The target was the EthD domain-containing protein from Sphingobium.

Target sequence: MFKLIGLLKKRGDVDFEYFKDYYENKHAPYASEVLPVGRDYRRNYVKRLRVNGVEVDDAFEYDVVTEMWFDDEAGYEKFAAAMANDEIRRNIISDEEKFLDRSKSVIMIVEECGSK

Starting antibody Fv, with the heavy chain (HC) and light chain (LC) each numbered sequentially: VH: DVQLQESGPSLVKPSQTLSLTCSVTGDSVAYGVWSWIRKFPGNRLEYMGFVHDEDLTYYNPSLKSRISITRDTSKNQYYLDLNSVTTEDTATYYCANRQNGYWGQGTLVTVSA VL: DIVLTQSPATLSVTPGNSVSLSCRASQSINAMLHWYQQKSHESPRLLIKYTDDRLSGIPSRFSGSGSGTDFTLSINSVETEDFGMYFCQQSYSLAATFGGGTKLEIK

Predicted structure:
Amino acid sequence: MFKLIGLLKKRGDVDFEYFKDYYENKHAPYASEVLPVGRDYRRNYVKRLRVNGVEVDDAFEYDVVTEMWFDDEAGYEKFAAAMANDEIRRNIISDEEKFLDRSKSVIMIVEECGSK
Amino acid sequence: DVQLQESGPSLVKPSQTLSLTCSVTGDSVAYGVWSWIRKFPGNRLEYMGFVHDEDLTYYNPSLKSRISITRDTSKNQYYLDLNSVTTEDTATYYCANRQNGYWGQGTLVTVSA
Amino acid sequence: DIVLTQSPATLSVTPGNSVSLSCRASQSINAMLHWYQQKSHESPRLLIKYTDDRLSGIPSRFSGSGSGTDFTLSINSVETEDFGMYFCQQSYSLAATFGGGTKLEIK
Repeated sequence: MFKLIGLLKKRGDVDFEYFKDYYENKHAPYASEVLPVGRDYRRNYVKRLRVNGVEVDDAFEYDVVTEMWFDDEAGYEKFAAAMANDEIRRNIISDEEKFLDRSKSVIMIVEECGSK
Repeated sequence: DVQLQESGPSLVKPSQTLSLTCSVTGDSVAYGVWSWIRKFPGNRLEYMGFVHDEDLTYYNPSLKSRISITRDTSKNQYYLDLNSVTTEDTATYYCANRQNGYWGQGTLVTVSA
Repeated sequence: DIVLTQSPATLSVTPGNSVSLSCRASQSINAMLHWYQQKSHESPRLLIKYTDDRLSGIPSRFSGSGSGTDFTLSINSVETEDFGMYFCQQSYSLAATFGGGTKLEIK
């Protein structure tokens, strides 16, 4: 399993309901259409935040944790190659700018370790 | 389950506008990517275009001056308008949802005097 | 435009045998190549997306391979229901194009 994790921040000038509606109903379907997003594409909207064992309202700067799950590195490499295409990338970025603050958002490749 | 059904005229005269409707059940046309594809005599497929959002509509460059793809979310329908048709526009026209690979049954449109 | 060339134009096979269908792109399209099946009097059906990702419900005898410019659809142990037209399609550009098709017919 090869995973891409996105820590994504909403635009400051839209509310959370617009952000979630656009991501779930506009952007995610579009991205799934034009990108090889893997076998699973998940958006985890933060409901409860704990910092140092205490629940807080505003300690975490991101609004959603996005996951793309690939069977192996080759699957991720298809995604990366698609995002390297200028036409595809420009259209994805243009759509993201309708609901995301891209400058405050982070994309990661992770090493997943699980319990047996 | 998503179902797509094309409707419209089966015969159109040259120079007229071909107008087709795709009626969708099981999903909302407000979401996803909704396409038109046509199949010419001789089995050649042509991707005509899609609608996703107001700012992200694609038209095949060979058709760009003649084609419009629009939607009506209150009726859960999307539309193809192709202006100034010729006999070379005779084809079976399909609506499709590319994300899930669903296609309508197709409707044959003949352009003939 | 990105041109997709399918070969052969017609492929005759006895049920139970295996076949490979070729699609060649005029430029690299990375892995952004998809395969459709269209049986007589039916709508096209997406079989495989992004070179080798078989859709749910598609029999495991269908598989895809390739990259860049050269792509193959393989059908192991062809069944009578598999006869029909096969098209490749690229999504590397928004000006998506289809190949000319390969007709798979009974020998």

All structures and outcomes below came from computational prediction and evaluation of the binding interface, not from measurement.

The first variant, LC p.Tyr50Trp in CDR-L2, was expected to help and became the running best. The tyrosine had hydrogen-bonded to the backbone of target Glu33 and Leu35 while resting against Leu35 and Pro36. Tryptophan gave up those bonds but covered target Val34 as well, and its backbone kept a hydrogen bond to target Lys78. Since valine, leucine and proline are all nonpolar, fuller coverage of this patch probably outweighed the lost polar contacts.

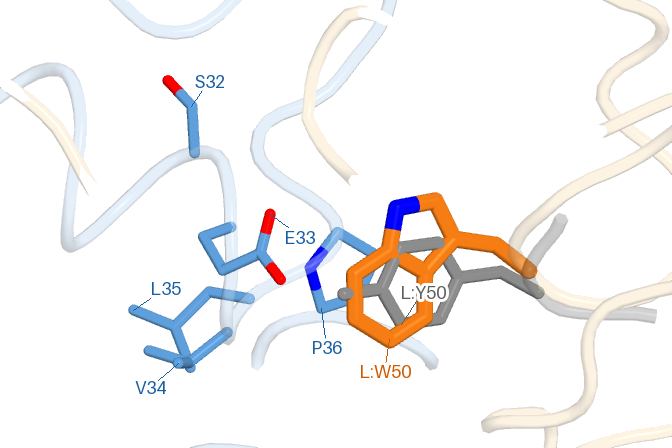
LC p.Tyr50Trp beside target Ser32 to Pro36, with the old side chain in gray, the new one in orange and target residues in blue. These views use one predicted model apiece and draw its polar contacts as dashes; some don't hold up in repeat predictions, and the text doesn't count them.

LC p.Ala31Asp, in CDR-L1, was expected to hurt and was dropped. Both side chains lay against target Lys78, but the aspartate formed no salt bridge despite the opposite charges. One possible reason for the setback is that a carboxylate is costly to remove from water unless it gains a well-placed partner.

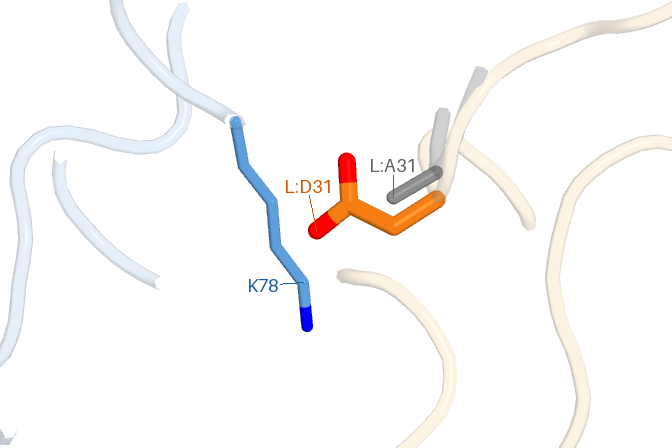
LC p.Ala31Asp beside target Lys78.

The CDR-H1 pair HC p.Ala30Val/p.Tyr31Ile was expected to make little difference, so neither substitution was kept. Valine, like alanine, only grazed target Asn25 and Lys26, and isoleucine took over the tyrosine's packing against Asn25. Elsewhere, LC Tyr92 lost its packing against target Asn85. These branched hydrophobic side chains offered the polar target surface no new kind of interaction.

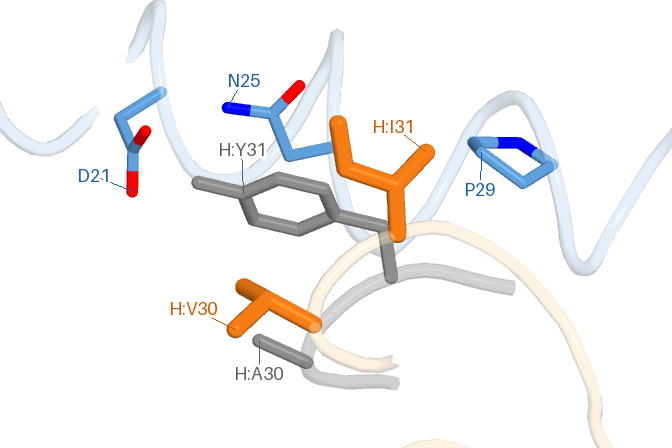
HC p.Ala30Val/p.Tyr31Ile with target Asp21, Asn25 and Pro29.

Next came HC p.Tyr31Ser/LC p.Asn30Asp, in CDR-H1 and CDR-L1, which was expected to help and replaced the running best. The serine stayed against target Asn25 and added a hydrogen bond to it, while the aspartate touched target Ala81 just as the asparagine had. Other contacts shifted too: HC Val33 met target Pro29, HC Tyr47 hydrogen-bonded to target Glu33, and HC His52 did so to target Asp95. HC Arg98 and LC Tyr92 lost packing against target Glu33 and Asn85, respectively. A small hydroxyl side chain is a natural partner for asparagine, but because the substitutions arrived together, neither could be given the credit alone.

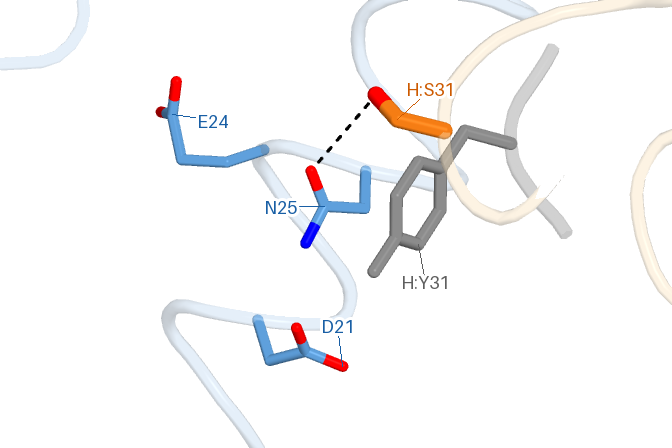
HC p.Tyr31Ser with target Asp21, Glu24 and Asn25.

HC p.Arg98Leu/LC p.Asp53Asn, in CDR-H3 and CDR-L2, was expected to hurt and was set aside. The arginine had formed a salt bridge with target Glu33, and the aspartate another with target Lys78. Their neutral replacements hardly reached those partners. HC Tyr47 also lost its bond to target Glu33, and HC His52 its packing against target Asp95, although HC Leu56 gained contact with target Tyr30. Lost charge pairing was the likely cause, with each substitution's share unknown.

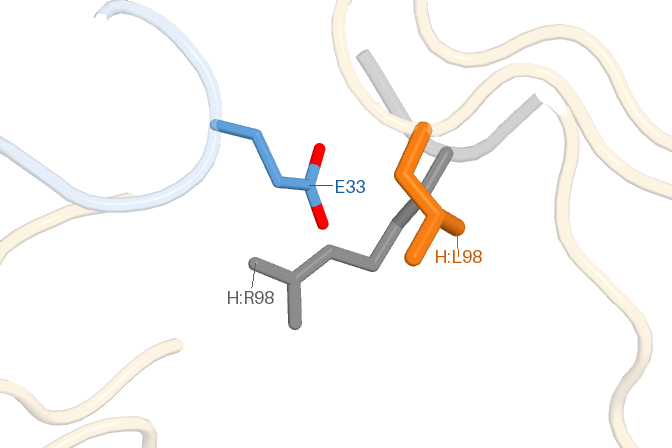
HC p.Arg98Leu beside target Glu33.

On its own, HC p.Ser31Gln was expected to hurt, and serine stayed. Glutamine still touched target Asn25 but made no hydrogen bond to it. The contacts from HC Val33 to target Pro29 and from HC Tyr47 to target Glu33 also went, along with the packing of HC His52 against target Asp95. Polarity alone thus seemed insufficient: serine's shorter reach probably placed its hydroxyl where the bond could form.

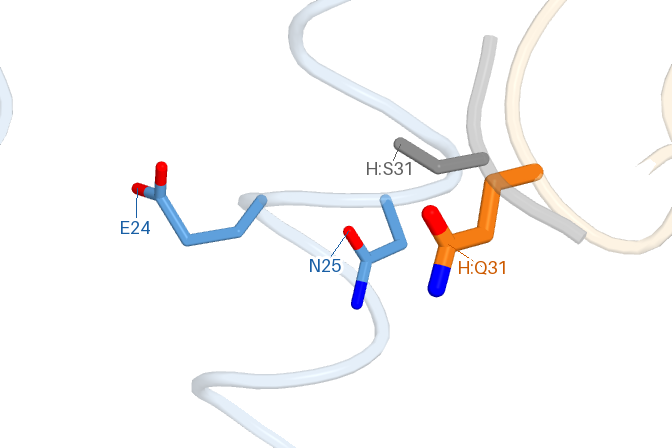
HC p.Ser31Gln with target Glu24 and Asn25.

In CDR-L3, LC p.Ala96Arg was expected neither to help nor to hurt, and was not carried forward. Alanine had made no consistent contact, whereas arginine formed a salt bridge with target Glu33. HC Gln99 gained packing against target Pro29, and HC Val33 lost it against target Tyr30. With that glutamate already paired to HC Arg98, another positive charge may have had little to add.

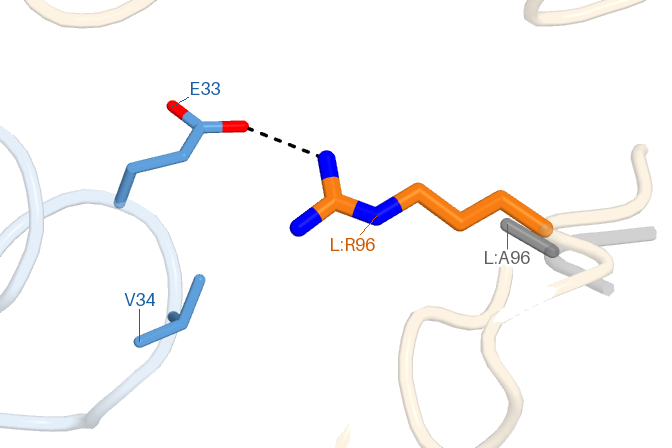
LC p.Ala96Arg with target Glu33 and Val34.

The variant LC p.Asp30Asn/p.Tyr92Phe, spanning CDR-L1 and CDR-L3, was expected to hurt and was discarded. The local contacts did not explain this, since LC position 30 still touched target Ala81 and LC position 92 kept its backbone hydrogen bond to target Asn85. Around target Glu33, the bond from HC Tyr47 disappeared, while HC Arg98 gained packing and HC Gln99 a backbone hydrogen bond. The result was compatible with a preference for aspartate at LC position 30, but the missing tyrosine hydroxyl could also have mattered.

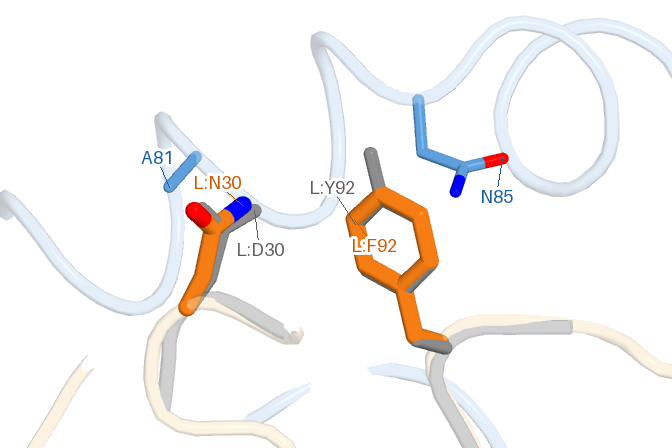
LC p.Asp30Asn/p.Tyr92Phe with target Ala81 and Asn85.

Little change was expected from HC p.Phe50Val/LC p.Ser93Gln, in CDR-H2 and CDR-L3, and the running best stood. The phenylalanine had rested against target Tyr30 and Glu33, whereas the smaller valine made no lasting contact. Glutamine, like serine, merely brushed target Glu87. At target Glu33, HC Arg98 gained packing and HC Tyr47 lost its bond. The contacts did not show why losing the aromatic ring was tolerated.

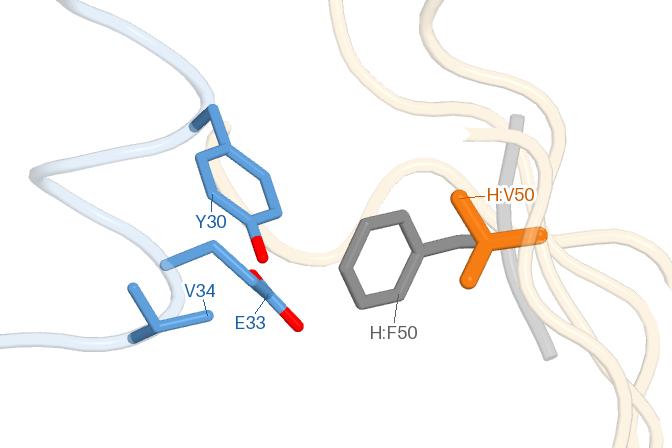
HC p.Phe50Val with target Tyr30, Glu33 and Val34.

HC p.Asp53Tyr, in CDR-H2, was expected to hurt, so the aspartate was retained. It had packed against target Tyr22 and Lys26 and formed salt bridges with Lys26 and Lys98. Tyrosine still touched Lys26 and found a hydrogen bond to target Asp95, but both salt bridges were gone. HC Ser31, Val33 and Tyr47 also lost interactions with target Asn25, Pro29 and Glu33, respectively. A site flanked by lysines appeared to suit a compact negative charge better than a bulky neutral ring.

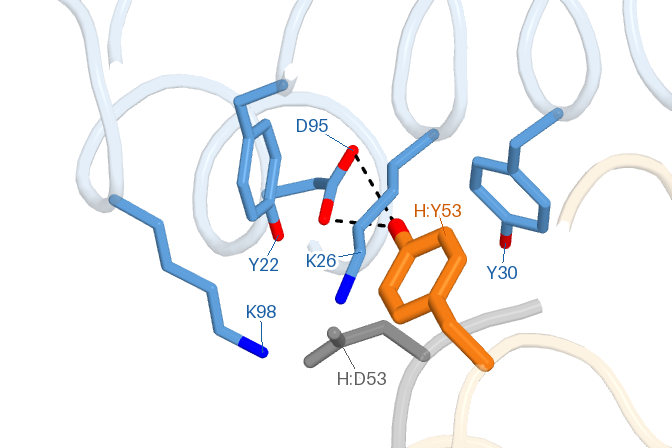
HC p.Asp53Tyr with target Tyr22, Lys26, Tyr30, Asp95 and Lys98.

The substitution LC p.Trp50Asp was expected to hurt severely and was rejected. Aspartate kept the contact with target Pro36 and the backbone bond to target Lys78, but no longer covered Val34 or Leu35. HC Val33 and Tyr47 again lost their links to target Pro29 and Glu33, while HC Arg98 gained packing against Glu33. The large penalty probably came from both uncovering a hydrophobic patch and placing a charge beside it.

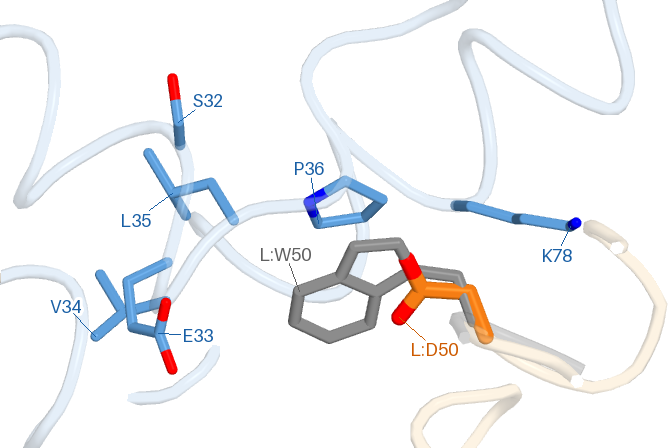
LC p.Trp50Asp with target Ser32 to Pro36 and Lys78.

HC p.Ala30Phe, in CDR-H1, was expected to be roughly neutral and was not adopted. Phenylalanine lay against target Asn25 and Lys26, which alanine had scarcely reached, and HC His52 gained a backbone hydrogen bond to Lys26. However, HC His52 lost packing against target Asp95, and HC Val33 and Tyr47 lost their links to target Pro29 and Glu33. The gains and losses may have cancelled.

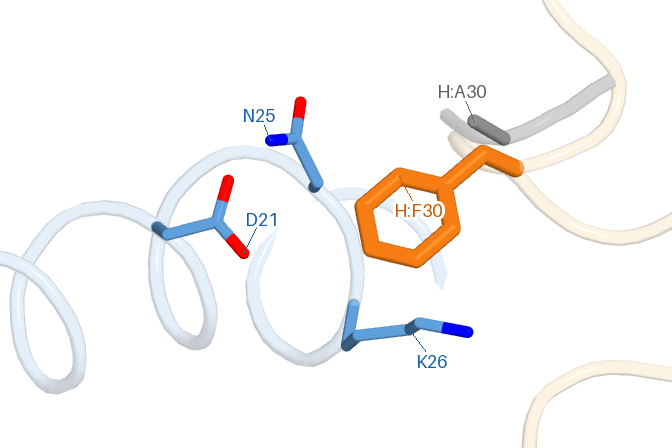
HC p.Ala30Phe with target Asp21, Asn25 and Lys26.

With LC p.Trp50Phe, no real change was expected, and tryptophan remained. Phenylalanine preserved the packing against target Val34, Leu35 and Pro36 and the backbone bond to Lys78. HC Gln99 gained contacts with target Ser32 and Glu33, while HC Val33 and LC Met32 lost packing against target Tyr30 and Ile88, respectively. Tryptophan and phenylalanine both covered target Val34, whereas tyrosine and aspartate did not, which suggested that spanning the whole nonpolar patch mattered more than ring size.

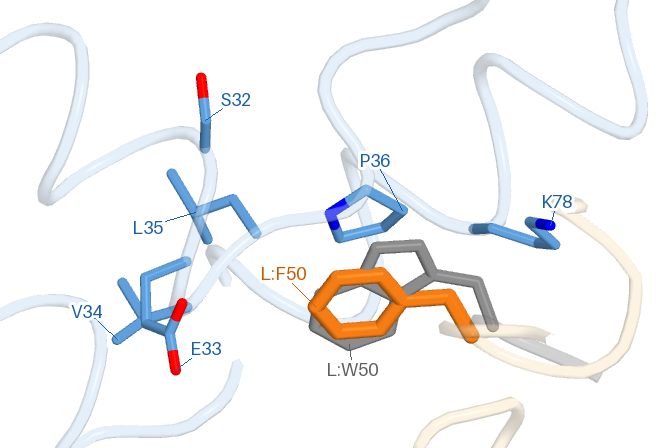
LC p.Trp50Phe with target Ser32 to Pro36 and Lys78.

In CDR-H2, HC p.Tyr58Asn was expected to help and became the running best. The tyrosine had made no stable contact, and asparagine only skimmed target Tyr30, so direct contacts did not account for the gain. Elsewhere, HC Gln99 acquired a hydrogen bond to target Glu33, and HC Val33 lost packing against target Tyr30. Removing a bulky side chain may have let the interface settle differently.

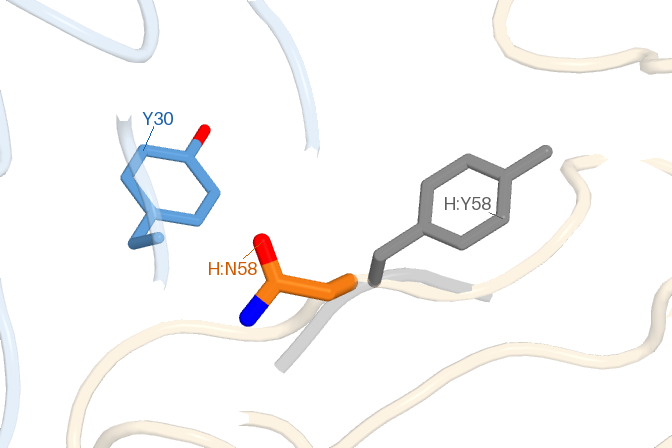
HC p.Tyr58Asn beside target Tyr30.

LC p.Tyr92His, in CDR-L3, was expected to leave binding much the same and was not kept. Both residues hydrogen-bonded to target Asn85 through their backbone, which plausibly explained why this side-chain exchange mattered so little.

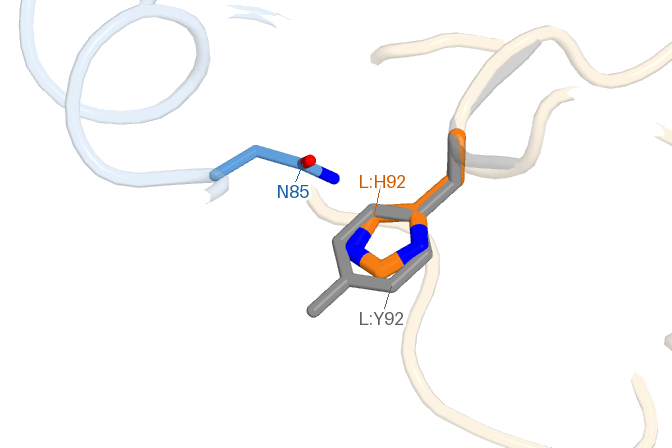
LC p.Tyr92His beside target Asn85.

The best design overall carried HC p.Tyr31Ser/p.Tyr58Asn and LC p.Asn30Asp/p.Tyr50Trp. Together, these substitutions were expected to help greatly relative to the start, and the interface was predicted with confidence.

Final design: VH: DVQLQESGPSLVKPSQTLSLTCSVTGDSVASGVWSWIRKFPGNRLEYMGFVHDEDLTNYNPSLKSRISITRDTSKNQYYLDLNSVTTEDTATYYCANRQNGYWGQGTLVTVSA VL: DIVLTQSPATLSVTPGNSVSLSCRASQSIDAMLHWYQQKSHESPRLLIKWTDDRLSGIPSRFSGSGSGTDFTLSINSVETEDFGMYFCQQSYSLAATFGGGTKLEIK

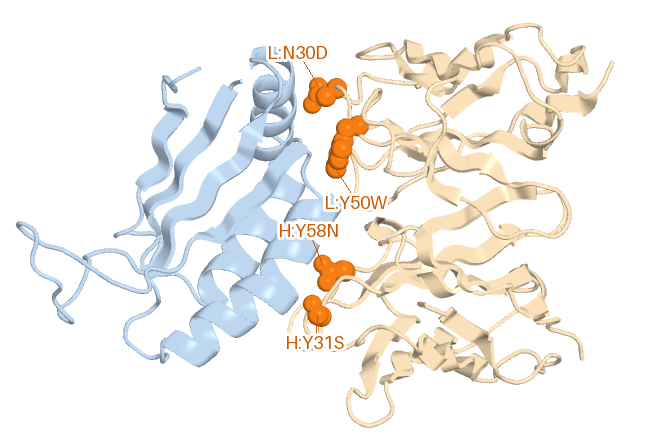
The whole final complex, with the target in pale blue, the binder in pale orange and side chains that differ from the start as orange spheres.

For this target, the predictions favored tryptophan or phenylalanine at LC position 50, covering target Val34, Leu35 and Pro36. They also favored aspartate at HC position 53, paired with target Lys26 and Lys98, and a short hydrogen-bonding side chain, serine, at HC position 31 against target Asn25. Asparagine was preferred to tyrosine at HC position 58, for unclear reasons. Support for HC Arg98 opposite target Glu33, and for LC Asp30 and Asp53, came only from paired substitutions and was less certain.

The predictions argued against aspartate at LC position 31 and especially at LC position 50, against the longer glutamine at HC position 31, and against replacing established charge pairs with neutral residues. Extra bulk at HC position 30 and an extra salt bridge from LC position 96 brought no expected benefit, so the modelled interface rewarded a good match in size and chemistry at a few sites more than added contact as such.